Nanobody variants against a bacterial Fic family protein

The target is a bacterial Fic family protein: MSEKRELKETLLFEKNHRIHGGIYHKMQVDFAYNSNHIEGSRLTHEQTCYIFETQSVDGAVFVNDVFETANHFRCLDWVLDTISEPLSEEYVKQMHRILKAGLMTQQNPEVVIGDYKKYANVVGGIETAKPGEVSAQMAQLLQTYQNLQQPDFYEIAWFHMAFEKIHPFYDGNGRVGRLLLLKMCLENDIVPFYINSESKMFYYAGLKEWQTQGKPNRLLDVFLSMQDDMKAVLDYFEIDYDHTETTASTLAEQHKKWKL

The starting nanobody, numbered sequentially rather than by an antibody scheme, is: QVQLVESGGGLVQAGGSLRLSCAASGFILYLHTIAWFRRAPGKEREFVAYISPGDGSTEYTDSVKGRFTISRDHAKNTVSLQMNSLRPEDTAVYYCAKRYQIWSKTYYVWGQGTRVTVSA

Backbone model:
């Protein structure tokens, strides 16, 4: 018998028993709302909550915003069901298939679901990997992660920055990357987090600064602050976690002799 | 551990000014809603001002509008409350707080407070 609840066990229990009002319900709604809102979804937090609770919509909304929300719920459930599966190219591609399922798109040769992009793109003025380079770069990124014995917070953040720099899909990279953050945190017993939509500009600035200048501190500051918010939620639900504290500067100093 | 530390309190004459500062260890202030509250002797804490993350939108209680200004300094990781045209009724312990919500309920992480005394 345990006096303290473990996060992964609690999430799976609440998901499988359809418990409302707990950590699973809150994470589903907050992760979906904030991640989709960063990517331009027009649904409010209240609308997102309503869709989760009722499987219906109230009022006039854009159809793809609803599909993206429902897909995020399904993808997060899938991540919870697959925490023990190692990351692989197929895992990442499957995540994209789930996230992009059933969206209403115009006939567009650039749309590729569940496989890597076929056309070059530019994100925030930064060149991403060219289509011919994506597979090799993704294989190398995943191999680097798989070779880590106990990935820590810095290494998970680095993976996210590198993944977004590669930008392997035609669209959906932000949402895939943020769900991979969740997967990596849970599989390594690190408190997960989401980026609140109000912090979007700080998050993008942190990504850009690391990608172009090799300076991780701004992104790490954002991630640590969002993780702190999640710790307050875990305390409210009486879920145990590692209380070791760190800073962006400490993490950066500990990893300064590493190359990407 | 997460800590909020207020400073800048003291004794000041009516009509004077003080600048309170709130510093944090363990998290980045400008990524959160940060509020100032005050507690006069024998009273409950009351809201004074807050500053929102992102664009830095501010809100003030009516009794301080036009006299108090909340601001933040990203480089120093501080939030400040500039208090002008102080009145004896502004006498209180002032608290810096980080706001968070769980469902519809609002919670705060509080600092220890700094005392402001405004003499006639």
């Amino acid at each position: 018998m345990s006096e303290k609840r473990e996060l992964k066990e609690t999430l799976l229990f609440e998901k499988n028993h359809r418990i409302h009002g707990g950590i699973y319900h809150k994470m589903q709604v907050d992760f979906a709302y904030n991640s989709n809102h960063i990517e331009g979804s027009r649904l409010t937090h209240e609308q997102t909550c309503y869709i989760f609770e009722t499987q219906s919509v109230d009022g006039a909304v854009f159809v793809n915003d609803v599909f993206e929300t429902a897909n995020h719920f399904r993808c997060l459930d899938w991540v919870l069901d697959t925490i023990s599966e190692p990351l692989s190219e197929e895992y990442v591609k499957q995540m994209h298939r789930i996230l992009k399922a059933g969206l209403m798109t115009q006939q567009n040769p650039e749309v590729v679901i569940g496989d890597y992009k076929k056309y070059a793109n530019v994100v925030g003025g930064i060149e991403t990997a060219k289509p011919g380079e994506v597979s090799a770069q993704m294989a190398q990124l995943l191999q680097t992660y798989q070779n880590l014995q106990q990935p820590d917070f810095y290494e998970i953040a680095w993976f996210h920055m590198a993944f977004e720099k590669i930008h392997p899909f035609y669209d959906g990279n932000g949402r895939v990357g943020r769900l991979l953050l969740l997967k990596m945190c849970l599989e390594n017993d690190i408190v997960p987090f989401y980026i609140n939509s109000e912090s979007k500009m700080f998050y993008y600035a942190g990504l850009k600064e690391w990608q172009t200048q090799g300076k991780p501190n701004r992104l790490l500051d954002v991630f640590l602050s969002m993780q702190d918010d999640m710790k307050a939620v875990l305390d409210y639900f009486e879920i145990d976690y590692d209380h070791t504290e760190t800073t962006a500067s400490t993490l950066a100093e500990q990893h300064k002799k590493w190359k990407l | 551990q997460v800590q909020l530390v207020e400073s800048g309190g003291g004794l000041v004459q009516a009509g004077g000014s003080l600048r309170l500062s709130c510093a944090a260890s363990g998290f980045i202030l400008y990524l959160h809603t940060i509020a100032w509250f005050r507690r006069a002797p024998g009273k409950e804490r009351e809201f004074v001002a807050y500053i929102s993350p992102g664009d830095g939108s501010t809100e003030y209680t009516d009794s301080v509008k036009g006299r108090f200004t909340i601001s933040r300094d990203h480089a120093k990781n501080t939030v400040s409350l500039q208090m002008n045209s102080l009145r004896p009724e502004d006498t209180a312990v002032y608290y810096c707080a980080k706001r968070y919500q769980i469902w519809s309920k609002t919670y705060y992480v509080w600092g220890q407070g700094t005392r402001v005394t405004v003499s006639a």

All structures and binding effects here are computed predictions, and measurements at the bench might tell a different story.

1. Glutamate in place of Tyr30 and tyrosine in place of Leu31, both in the nanobody's CDR1, give a poorer predicted binder. Neither this variant nor the starting design can be placed reliably on the target, so there are no contacts to explain the loss, and we cannot apportion it between the mutations. The start remains the parent sequence.

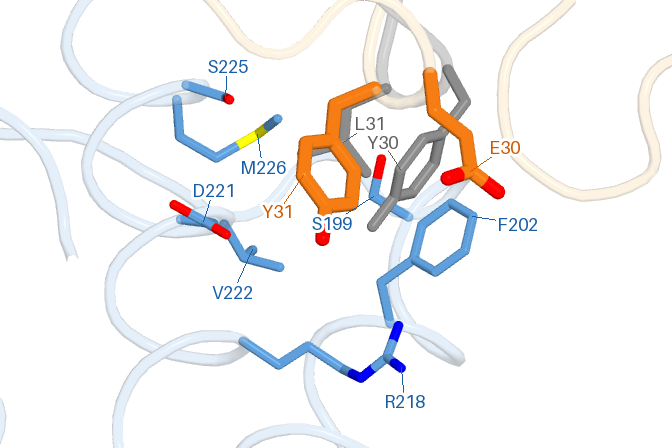
Glutamate in place of Tyr30 and tyrosine in place of Leu31, with target Phe202, Asp221 and Ser225; old side chains are gray, new ones orange and target residues blue. Each close-up shows one of several predicted models, with close polar atoms joined by dashes; the text counts only contacts that most of the models share.

2. Lysine in place of Ile28, also in CDR1, is predicted to strengthen binding greatly. The nanobody now has a well-defined position, with Lys28 lying against target Asp221 and making a backbone hydrogen bond to target Ser225. Both belong to a helical stretch rich in aspartates, which plausibly suits a flexible, positively charged side chain better than a hydrophobic one. This becomes the parent sequence.

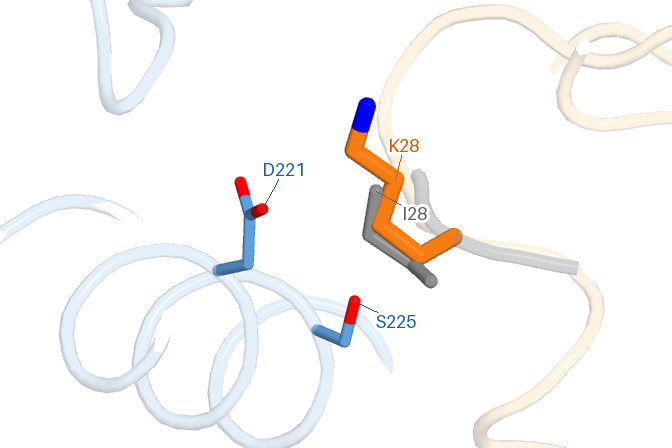
Lysine in place of Ile28, with target Asp221 and Ser225.

3. In CDR3, isoleucine in place of Tyr100 and phenylalanine in place of Trp103 make a better predicted binder. Ile100 keeps the tyrosine's contact with target Ala232 and also reaches Asp229, while Phe103 rests against target Gly21, His25 and Lys26 as the tryptophan does. Over in CDR1, Leu31 gains a backbone hydrogen bond to target Asn196. The smaller hydrophobic side chains may let the nanobody seat more snugly, though neither mutation can be credited alone. Both are carried forward.

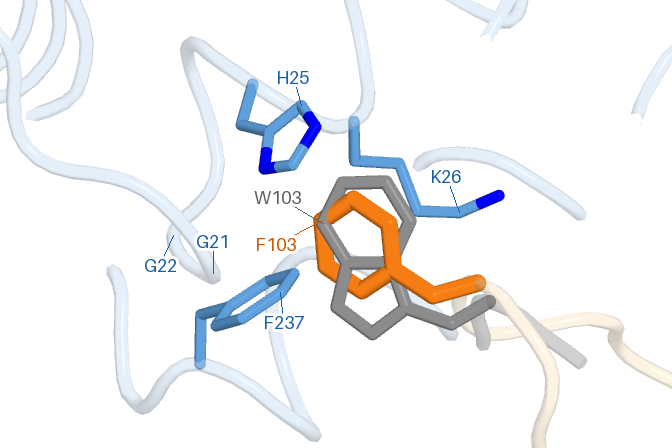
Phenylalanine in place of Trp103, with target Gly21, His25 and Lys26.

4. Glycine in place of Ile102, together with arginine in place of Phe103, is predicted to weaken binding severely. In the parent sequence, Ile102 nestles against target Lys26, Tyr236 and Phe237, and Phe103 covers the neighboring patch at Gly21, His25 and Lys26. The variant has no dependable placement. Glycine removes a hydrophobic side chain and arginine would bring positive charge near target Lys26, so either could be responsible. Neither is kept.

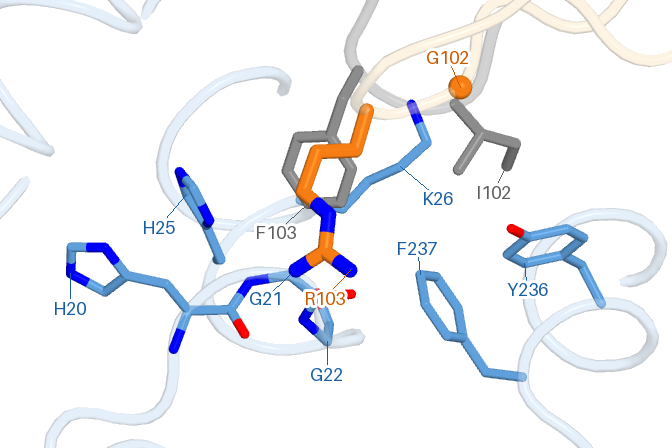
Glycine in place of Ile102 and arginine in place of Phe103, overlaid on the parent's pose, with target His25, Lys26, Tyr236 and Phe237.

5. Asparagine in place of Ile102, on its own, yields a much poorer predicted binder. Again the nanobody's position becomes uncertain, this time with Phe103 intact. Asparagine is close to isoleucine in size but polar, which suggests that the rings of target Tyr236 and Phe237 and the aliphatic stem of Lys26 need a nonpolar partner. Ile102 stays.

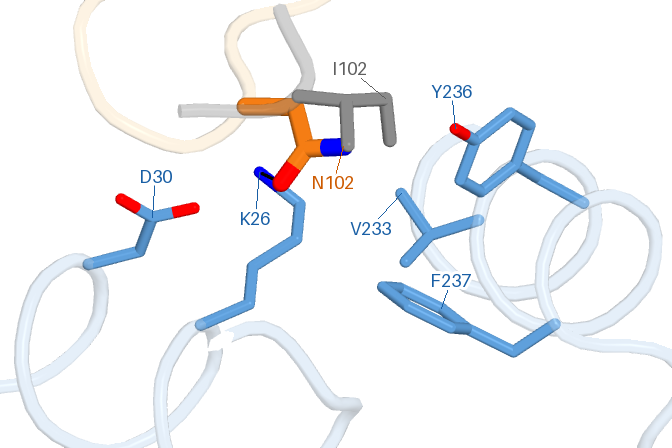
Asparagine in place of Ile102, with target Lys26, Tyr236 and Phe237.

6. With histidine in place of Lys98, at the base of CDR3, predicted binding weakens. The lysine forms salt bridges with target Asp228 and Asp229, whereas histidine offers only a hydrogen bond to Asp229. Being shorter and mostly uncharged, it is probably a poor match for this acidic pair. Elsewhere, binder Gln1 gains a hydrogen bond to target His243, and binder Phe27 loses contact with target Ser225. The parent sequence keeps its lysine.

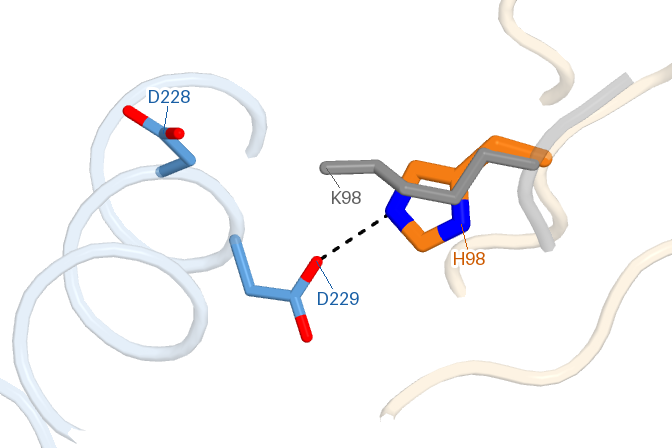
Histidine in place of Lys98, with target Asp228 and Asp229.

7. Tryptophan in place of Gly54, in CDR2, is predicted to weaken binding sharply. The glycine only grazes target Glu198 and Phe202; the tryptophan lies against Ser199 and Phe202, and the nanobody shifts. Binder Tyr30 and Leu31 now reach target Asp221, and binder Phe103 meets target Phe237. However, CDR1 gives up the backbone hydrogen bonds from Lys28 to target Ser225 and from Leu31 to target Asn196, along with Phe27's contact with that serine. The bulky ring seems to fit only by unseating CDR1, and the mutation is dropped.

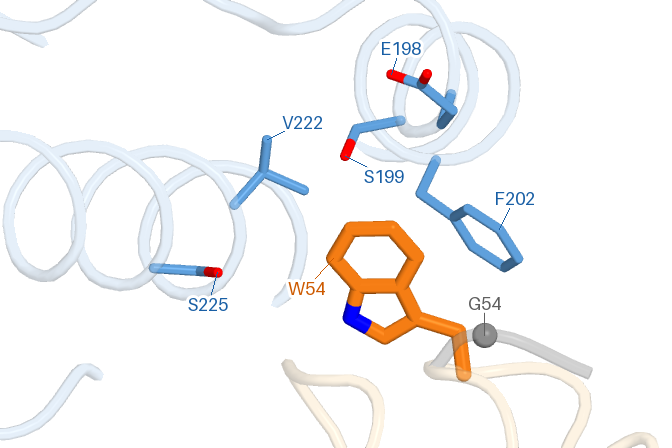
Tryptophan in place of Gly54, with the parent overlaid on the new pose and target Glu198, Ser199 and Phe202 shown.

8. Arginine in place of Tyr30 produces a far poorer predicted binder. In the parent sequence this CDR1 tyrosine leans on target Phe202, and with arginine the complex no longer has a clear arrangement. Trading an aromatic ring for a charged side chain probably spoils that hydrophobic contact. Tyr30 is retained.

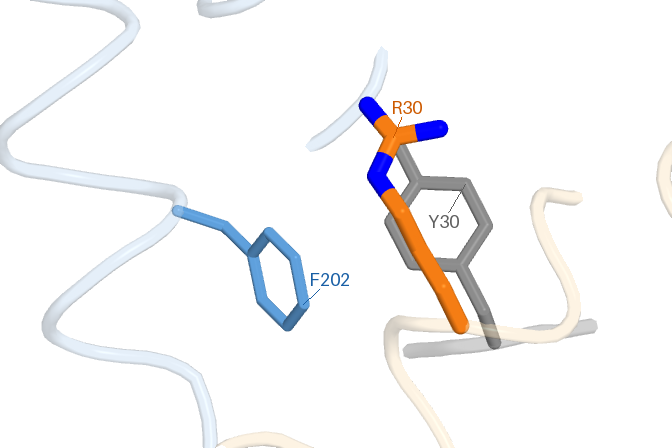
Arginine in place of Tyr30, with target Phe202.

9. Methionine in place of Tyr30 is also predicted to weaken binding greatly. It still contacts target Phe202, although neighboring binder Leu31 loses its backbone hydrogen bond to target Asn196. That modest difference does not fully explain so large a drop. Taken with step 8, it suggests that hydrophobicity alone is not enough and that the tyrosine's flat, rigid ring matters. The parent sequence is unchanged.

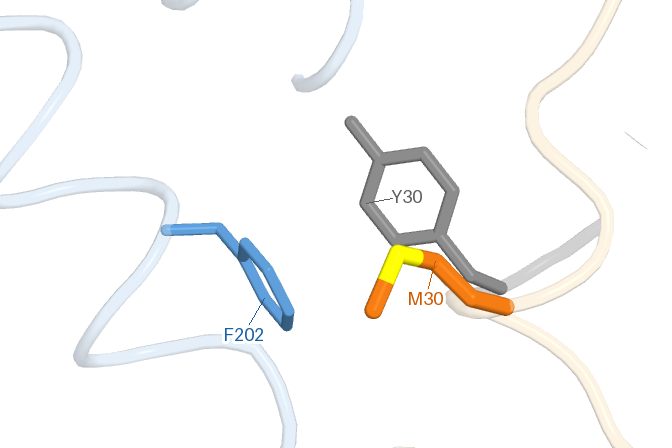
Methionine in place of Tyr30, with target Phe202.

10. Valine in place of Phe27, in CDR1, is predicted to strengthen binding. Valine touches target Ser225 and Asp228 just as phenylalanine does, and the new contacts appear elsewhere. In the nanobody's framework, Val2 makes a backbone hydrogen bond to target Asp228, and in CDR3, Tyr107 meets target Ala232. The smaller side chain may allow these parts of the nanobody to approach the helix more closely. Val27 joins the parent sequence.

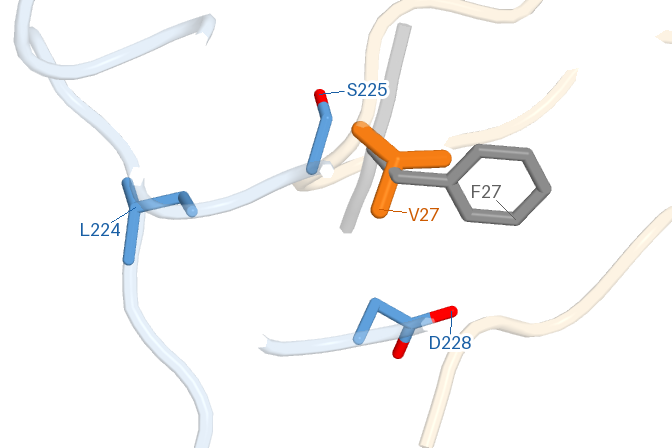
Valine in place of Phe27, with target Leu224, Ser225 and Asp228.

11. Combining tyrosine in place of Gly54 with glutamate in place of Ile102 gives a much poorer predicted binder. The nanobody adopts a different pose. Where glycine merely brushes target Glu198, Tyr54 hydrogen-bonds to target Ser199 and Ser225 and contacts Phe202, Asp221 and Val222. Glu102 forms a salt bridge with target Lys26 but lacks the isoleucine's contacts with Tyr236 and Phe237. Steps 5 and 7 make both mutations suspect, and the new interactions apparently cannot make up for the lost arrangement. Both are discarded.

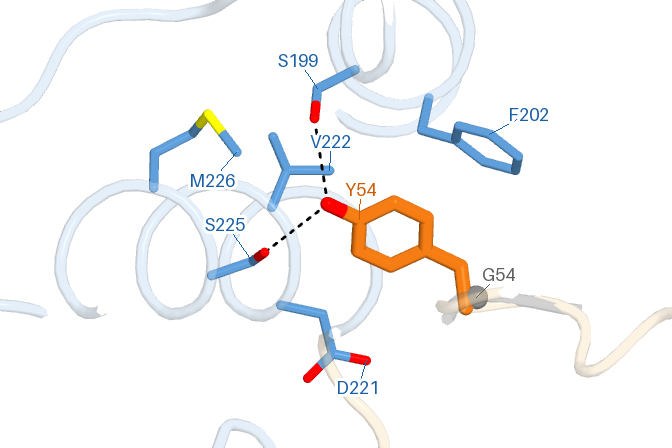
Tyrosine in place of Gly54, with the parent overlaid on the new pose and target Ser199, Phe202, Asp221 and Ser225 shown.

12. Alanine in place of Pro53 and threonine in place of Gly54 together strengthen predicted binding. The proline's contact with target Glu198 goes, and alanine finds no lasting partner. Thr54, however, sits against target Glu198 and Phe202, a surface the glycine hardly reaches. A compact side chain may fill this gap without displacing the nanobody, and removing the proline may help CDR2 adjust, but this step cannot separate the effects. In CDR3, Lys105 also gains a hydrogen bond to target Tyr236. Both mutations enter the parent sequence.

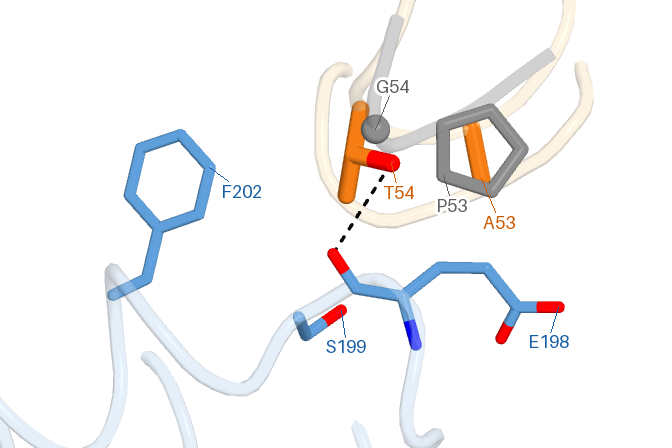
Alanine in place of Pro53 and threonine in place of Gly54, with target Glu198, Ser199 and Phe202.

13. Histidine in place of Thr54 leaves predicted binding essentially unchanged. It keeps the contact with target Glu198 and loses the one with Phe202, while binder Ile102 picks up target Val233. Position 54 therefore seems to tolerate a small ring, at least next to Ala53; the larger rings are tried only next to Pro53. The parent sequence keeps Thr54.

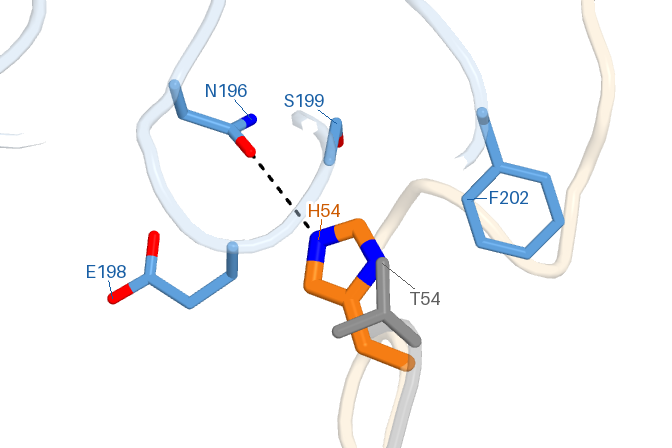
Histidine in place of Thr54, with target Glu198 and Phe202.

14. Serine in place of Phe103 is predicted to weaken binding by a wide margin. The phenyl ring spans target Gly21, His25 and Lys26, whereas serine makes only glancing contact with Lys26. Although binder Ile102 gains target Val233, losses spread across the interface: Lys28's salt bridge to target Asp221, Leu31's contact with target Met226, and Lys98's hydrogen bond to the backbone of target Asp228. Since tryptophan also covers this patch, an aromatic ring at 103 probably helps hold the whole nanobody in register. Phe103 stays.

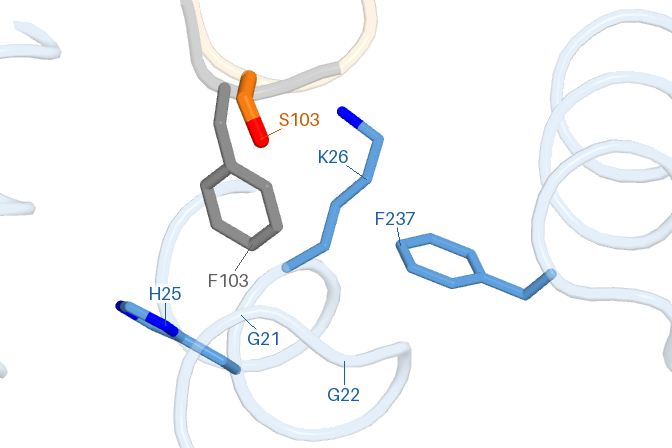
Serine in place of Phe103, with target Gly21, His25 and Lys26.

The best design overall comes from step 12 and carries Val27, Lys28, Ala53, Thr54, Ile100 and Phe103. It is a far better predicted binder than the start, with a confidently modelled interface.

Its sequence is: QVQLVESGGGLVQAGGSLRLSCAASGVKLYLHTIAWFRRAPGKEREFVAYISATDGSTEYTDSVKGRFTISRDHAKNTVSLQMNSLRPEDTAVYYCAKRIQIFSKTYYVWGQGTRVTVSA

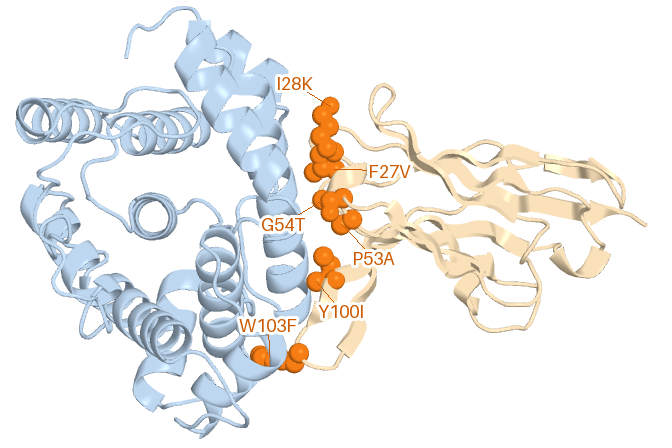
The whole final complex, with the target pale blue, the nanobody pale orange and side chains that differ from the start as orange spheres.

Against this target, the predictions favor positive charge along the acidic helix, with hydrophobic contacts on either side. Lysines at binder positions 28 and 98 supply the charge, the former pairing with target Asp221 and the latter with Asp228 and Asp229. On one flank, CDR3 does best with a nonpolar side chain at 102, against target Lys26, Tyr236 and Phe237, and an aromatic ring at 103, against target Gly21, His25 and Lys26. On the other, tyrosine at 30 is the preferred partner for target Phe202.

Around these anchors, the predictions favor compact side chains: valine at 27 and, less certainly because they arrive with other mutations, isoleucine at 100 and threonine at 54. They argue against polar residues at 102 or 103, arginine or methionine at 30, histidine at 98, and a large ring at 54 beside Pro53, where the added contacts appear to cost the nanobody its seating.